# Mutating a minibinder against a Myxococcota cupin domain-containing protein

Target sequence: MSASRRHPNVVNVSEVEGQERSAGTRFGAVRKNLGAASGGRALGCTWHEVAPGRAAYPRHFHTANEEAVYVLEGTGTVRIGEDTIAIGAGDFIGMPVGPEHAHQLVNTGAAPLRYLAFSTMHDVEIVGYPDSKKIGAMAAADLRAAFTGQAKLWVAHIGREADSVGYFEGEDTGEAT

Starting binder sequence: SSEFIENITENFGLKHPKEVAEKLKEILEKSGVEEDDAFKLLEEAKEDADPEDAKVLDDALDFLFYFGGQ

Predicted complex (target, then binder):
Amino acid sequence: MSASRRHPNVVNVSEVEGQERSAGTRFGAVRKNLGAASGGRALGCTWHEVAPGRAAYPRHFHTANEEAVYVLEGTGTVRIGEDTIAIGAGDFIGMPVGPEHAHQLVNTGAAPLRYLAFSTMHDVEIVGYPDSKKIGAMAAADLRAAFTGQAKLWVAHIGREADSVGYFEGEDTGEAT
Amino acid sequence: SSEFIENITENFGLKHPKEVAEKLKEILEKSGVEEDDAFKLLEEAKEDADPEDAKVLDDALDFLFYFGGQ
Repeated sequence: MSASRRHPNVVNVSEVEGQERSAGTRFGAVRKNLGAASGGRALGCTWHEVAPGRAAYPRHFHTANEEAVYVLEGTGTVRIGEDTIAIGAGDFIGMPVGPEHAHQLVNTGAAPLRYLAFSTMHDVEIVGYPDSKKIGAMAAADLRAAFTGQAKLWVAHIGREADSVGYFEGEDTGEAT
Repeated sequence: SSEFIENITENFGLKHPKEVAEKLKEILEKSGVEEDDAFKLLEEAKEDADPEDAKVLDDALDFLFYFGGQ
């Protein structure tokens, strides 16, 4: 990271190191956390670059964090609930909480798709994945700090809806005689 | 700090959590990786872990990547 930045709250995307993970041929993105790089606390902002044929995430919805996307460059589609909508540079996509707003951006174009993703930053969250029938759960007193090792992480779990257990499974309920 | 090592070893179902914790401590001491560089620490620990714990660490990397750092 350059030591000659203009101001701690001002960052250019070229100054931020990207992180990338992928899964198969359909998932992958370069991500740059602009919010963290510029002093953000309650408002997250991550720059994304997605290659043709890929998505950054499976289709999902949040129960706590509201999201939004602003498309910088390129074309693609967004799946919202049961709809599929063409998107391109200049489009703003609101992503309220709830399963009816499950969403996924897919680069169905021929060039890189680049966008900003904004999010609120709650300390407790459940994410649903309608296509694979699983949920993700996370919680801490300060979740951002927990992910960087600065606080205790209370909950980190991904589970299939079909693998739900009974309320008393694993509990010592005493023996019936 | 020590919270990171505990978060990884207690939340992701490692088969050998003590071995992974010791490896993470070694990486911090030997390689000069900063404790707040979670991805680098986990990637290095994954390379030396047995196959079952390597899978768990890879899942933790995905968890931190896809849910963390917003």

All structures and outcomes here were computed rather than measured, so even the most believable effects remain predictions.

## Step 1: S1→T and D36→E

Binder S1 grazed target G149 and Q150, while D36, also in a loop, had no steady partner. The double mutant scored level with the starting design, which remained the current lead. T1 brushed target G149 and E36 brushed Q150, probably too lightly to matter.

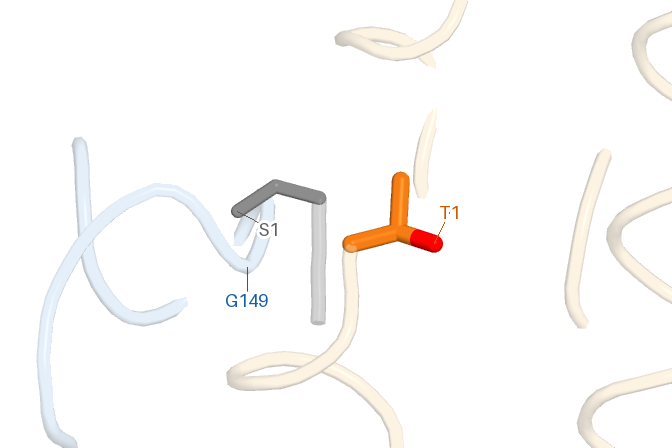
S1→T beside target G149, with the old side chain gray, the new one orange and the target residue blue. Here and below, any dashes link polar atoms that lie close in one sampled model; the text counts only contacts that most of the models share.

## Step 2: E26→K and Y66→W

E26, in binder helix 2, had no lasting target contact, and Y66, in helix 4, rested on target Y57. The predicted effect was neutral, so neither mutation was kept. W66 spread across target R21, S22, G28, A29, A56 and Y57, but neighboring binder F67 traded target Y129 and I158 for G136 and A137, possibly offsetting the gain.

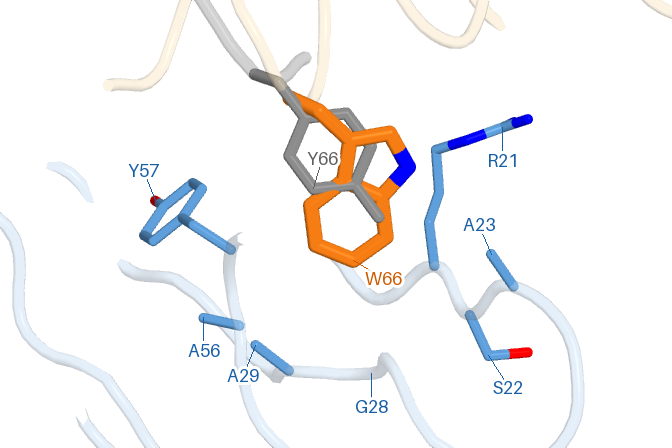
Y66→W among target R21, S22, A29, A56 and Y57.

## Step 3: D58→W and G68→I

In helix 4, D58 formed a salt bridge with target R21, and G68 skimmed target R31 and F147. This variant was expected to be a weaker binder than the current lead. I68 settled against target L143 and F147, but W58 hardly reached R21. Losing the charge pair may have outweighed the added hydrophobic packing.

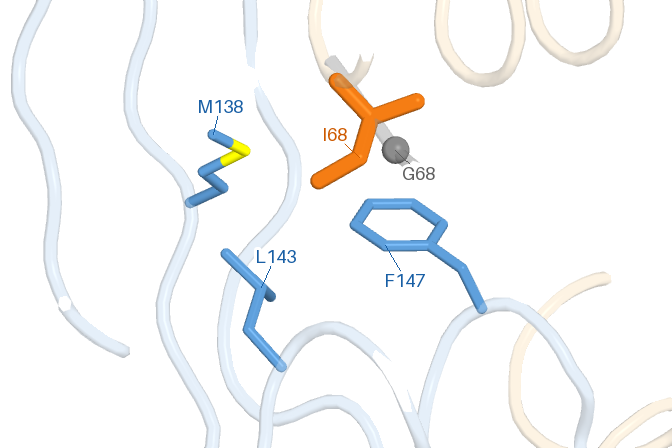
G68→I near target M138, L143 and F147.

## Step 4: F63→P and F67→V

These helix 4 phenylalanines shared target M138 and I158. F63 also covered target F147, A156 and H157, and F67 reached V127 and Y129. The predicted effect was strongly negative, and no reliable binding pose emerged. Both replacements offered less surface to this largely hydrophobic patch, and proline probably disrupted the helix too.

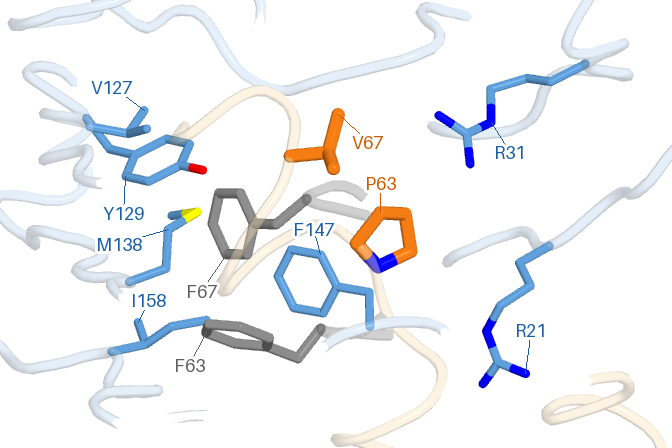
F63→P and F67→V, overlaid on the earlier pose, with target Y129, M138, F147 and I158.

## Step 5: Y66→Q

This mutation replaced the binder ring lying on target Y57 with an amide. It scored about even with the current lead and was set aside. Q66 kept that contact and hydrogen-bonded to target H60 and Y129. Such bonds replace bonds to water, which may explain the lack of net gain.

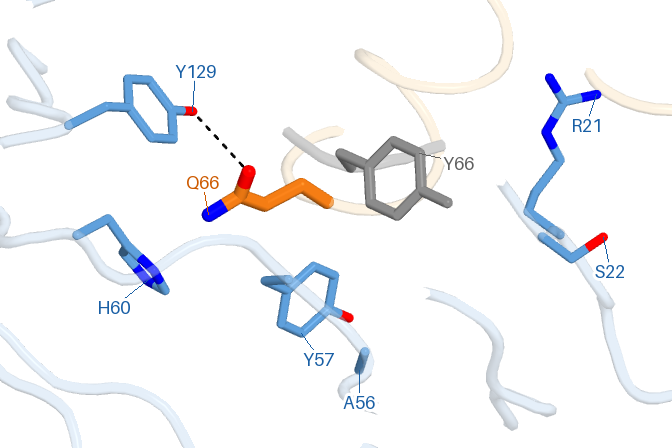
Y66→Q with target Y57, H60 and Y129.

## Step 6: N11→Y, D58→Y and F63→Y

N11, in helix 1, hydrogen-bonded to the backbone of target L153, D58 paired with target R21, and F63 occupied the hydrophobic patch. The triple mutant scored far below the current lead and could not be placed with confidence. Lost polar bonds or a buried hydroxyl could have been responsible, but the mutations were not tested separately.

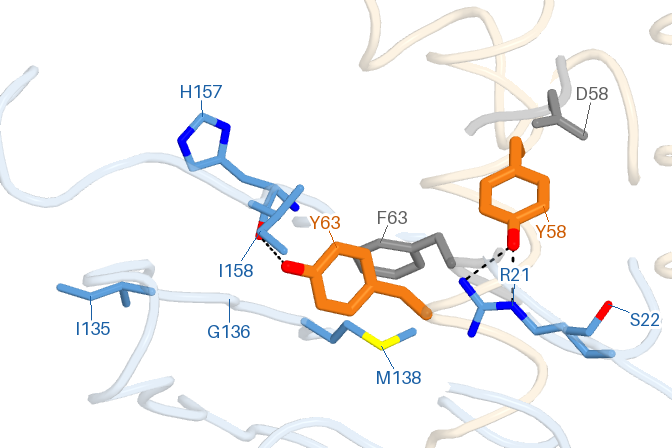
F63→Y and D58→Y with target R21, M138, H157 and I158.

## Step 7: L61→Q, F65→Q and Q70→M

In helix 4, L61 brushed target R21, and F65 lay across target Q19, E20, R21 and R31. The binder's terminal Q70 leaned on target M121. Together, the mutations had a negative predicted effect. Q65 retained only R21 and R31, without the backbone hydrogen bond to the latter, while Q61 and M70 made glancing contacts. Losing the broad aromatic face plausibly contributed.

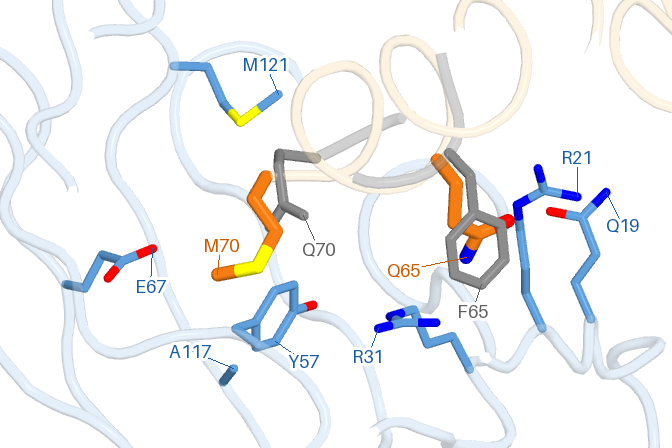
Q70→M and F65→Q with target Q19, R21, R31, Y57 and M121.

## Step 8: K15→I and D62→A

K15, in helix 1, had no steady partner, whereas D62, in helix 4, formed a salt bridge with target R21. The variant was expected to be a stronger binder and became the current lead. The pose shifted, with I15 packing against target A156 and H157 and A62 scarcely touching R21. The new nonpolar contact may have more than repaid the lost bridge, though neither mutation was isolated.

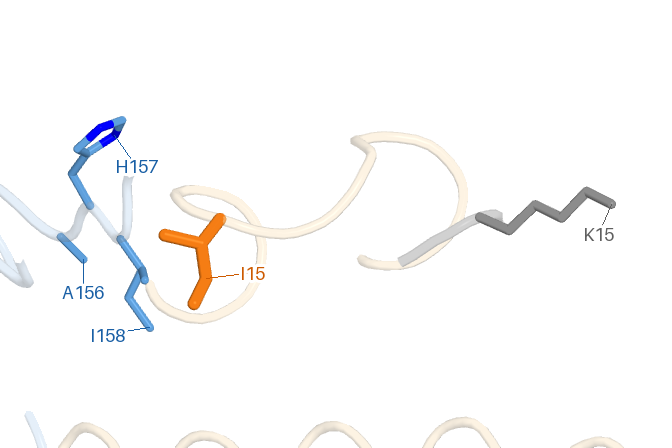
K15→I by target A156, H157 and I158, with the old binder overlaid on the new pose.

## Step 9: L64→I

In the shifted pose, L64 in helix 4 only grazed target F147. Its isomer scored above the current lead and was carried forward alongside I15 and A62. I64 packed more fully against F147, suggesting that moving the side-chain branch improved the fit to the ring. Binder F39 and F67 also gained target R21 and G136, respectively.

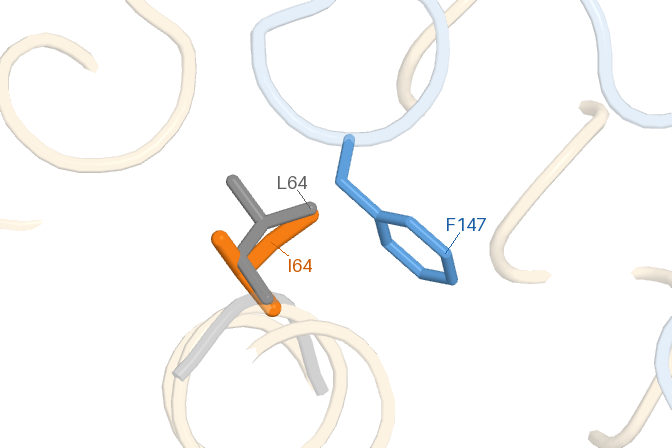
L64→I beside target F147.

## Step 10: I15→R, D58→E and I64→V

Binder I15 sat on target A156 and H157, D58 paired with R21, and I64 met F147. A much weaker binder was predicted. E58 preserved the salt bridge, but R15 found no steady partner and the shorter V64 barely reached F147. The two lost packing contacts seemed the likeliest cause.

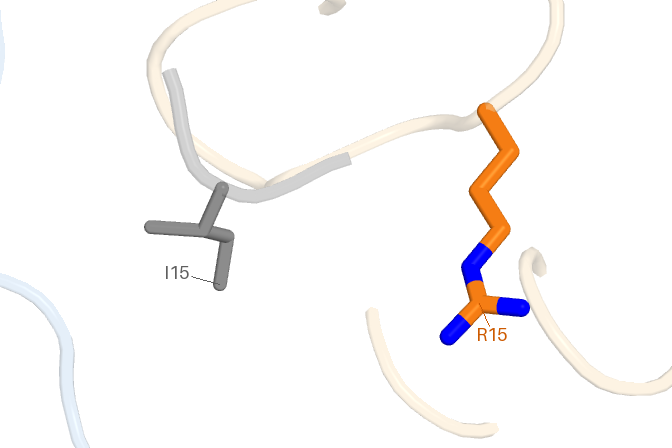
I15→R, with the old binder overlaid on the new pose and no target residue near enough to draw.

## Step 11: F63→M, F65→D and Y66→N

In the current lead, F63 touched target F147 and L153, F65 spanned target Q19 to R21 plus R31, and Y66 rested on R21. The variant scored far lower. In an altered pose, M63 met target G136 and M138, D65 formed salt bridges with R21 and R31, and N66 hydrogen-bonded to H60 and Y129. These polar bonds apparently could not replace the aromatic packing.

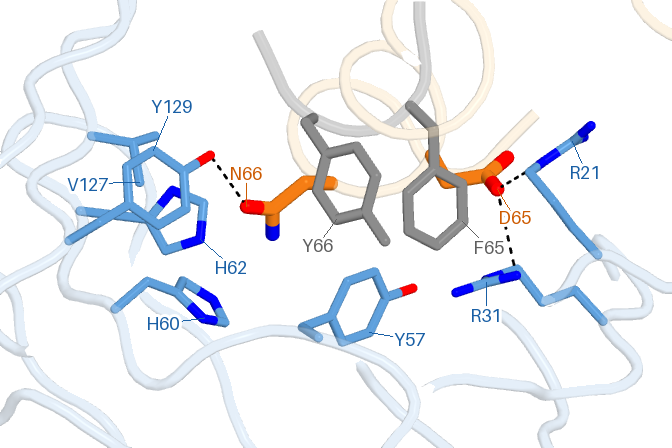
Y66→N and F65→D near target R21, R31, H60 and Y129, with the old binder overlaid on the new pose.

## Step 12: L14→K and E47→K

L14, in helix 1, lay against target L153 and A156, while E47, in helix 3, had no lasting contact. The predicted effect was sharply negative. K14 kept only A156, binder I15 lost target H157, and binder F63 lost L153. Looser packing here may have contributed, although the charge reversal at binder position 47 could also have mattered.

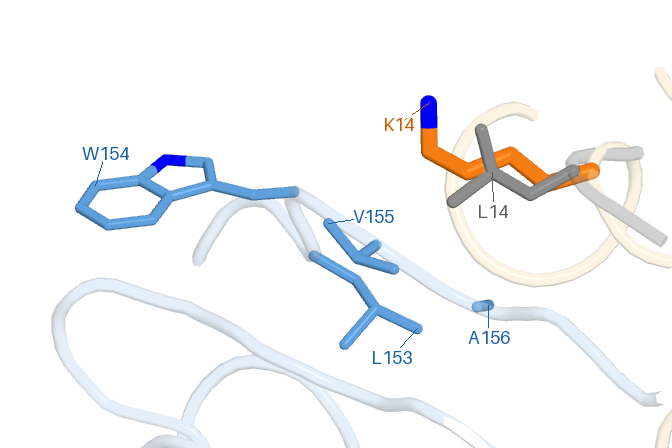
L14→K beside target L153, W154, V155 and A156.

## Step 13: L14→K and A62→D

Lysine again replaced the leucine on target L153 and A156, and A62, just touching target R21, reverted to aspartate. This pair scored far below the current lead. D62 restored its salt bridge, but K14 had no steady contact, and binder I15, F63 and F67 each lost a partner. The bridge apparently did not compensate in this combination.

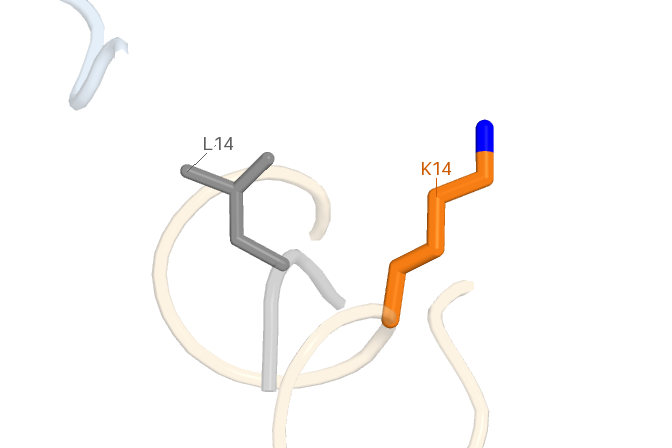
L14→K, with the old binder superimposed on the new pose and no target residue within drawing range.

## Step 14: N11→Y, D36→A and F39→L

Binder N11 hydrogen-bonded to the target backbone at A146, A151 and L153. Loop residue D36 bonded through its backbone to target Q150, and F39, in helix 3, covered target Q19 and R21. The variant was expected to bind far more weakly, with no dependable pose. As in step 6, tyrosine may have disrupted the small amide's hydrogen bonding, though other mutations accompanied it both times.

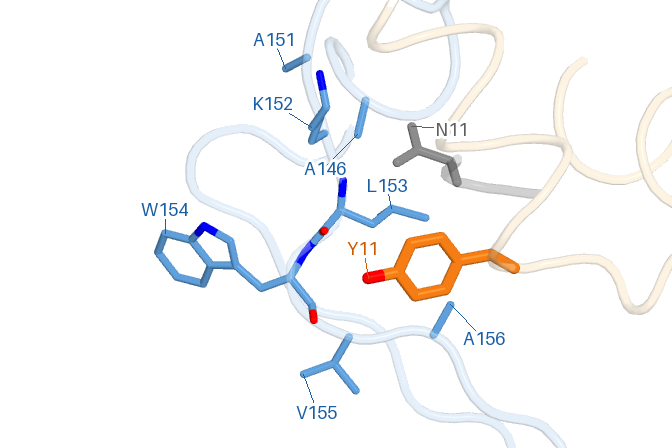
N11→Y, overlaid on the earlier pose, with target A146, A151, K152 and L153.

## Step 15: L14→K and P17→N

Binder L14 contacted target L153 and A156, while loop residue P17 had no steady partner. The mutant fell far below the current lead. Neither new residue held a target contact, and binder D37 came near the similarly charged target E17. Lost packing, repulsion or a more flexible loop could each have played a part.

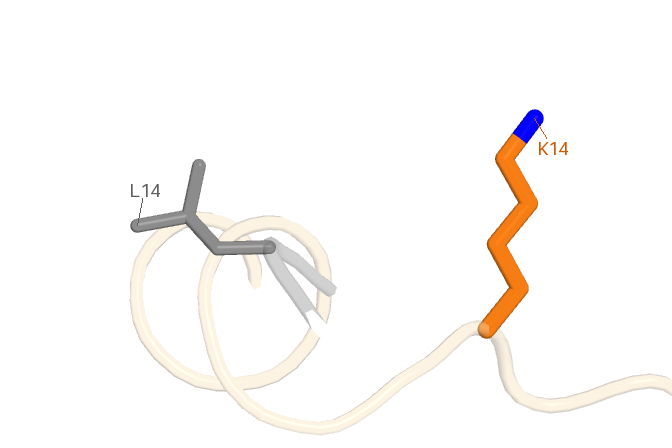
L14→K, with the old binder laid over the new pose and no target residue close enough to show.

## Step 16: F4→L, L14→K and A62→D

F4, in helix 1, rested on target G149 and Q150, L14 lay on L153 and A156, and A62 skimmed R21. The predicted effect was positive, making this the current lead. L4 kept target G149, K14 packed against both L153 and A156, and D62 paired with R21. Only F4→L separated this variant from step 13, so it made the difference in this background. Perhaps the smaller residue let helix 1 settle with lysine's hydrocarbon stem against the target.

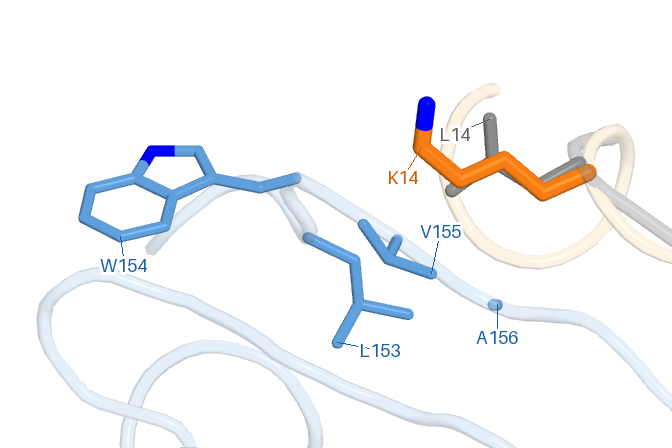
L14→K with target L153, W154, V155 and A156.

## What the predictions favored

The best design came from step 16 and scored far above the start, carrying F4→L, L14→K, K15→I and L64→I.

Final binder sequence: SSELIENITENFGKIHPKEVAEKLKEILEKSGVEEDDAFKLLEEAKEDADPEDAKVLDDALDFIFYFGGQ

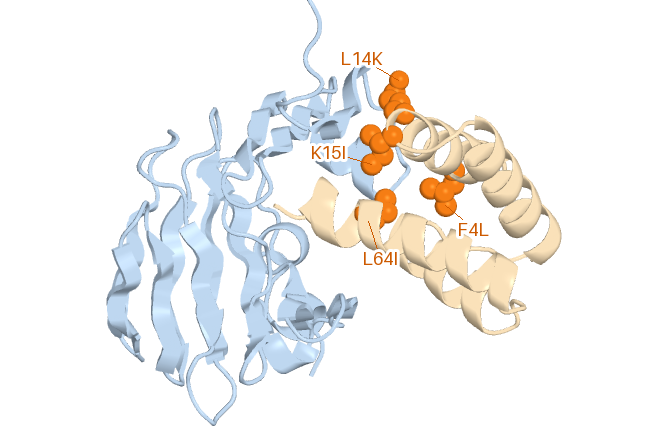
The final complex, with the target pale blue, the binder pale orange and side chains that differ from the start as orange spheres.

The predictions favored hydrophobic packing around target M138, F147, L153, A156 and I158, supplied by binder F63, F67, I64 and I15. Alongside it, binder N11 offered a small amide to the target backbone, F65 laid a ring across target R21 and R31, and the acidic D58 and D62 paired with R21. Binder position 62 also tolerated alanine, and position 66 accepted tryptophan or glutamine without gain.

They disfavored combinations that replaced the binder's phenylalanines at 63, 65 or 67, or put bulky rings at 11 or 58. Lysine at 14 was favored only in the design with leucine at 4, so those two are best carried together.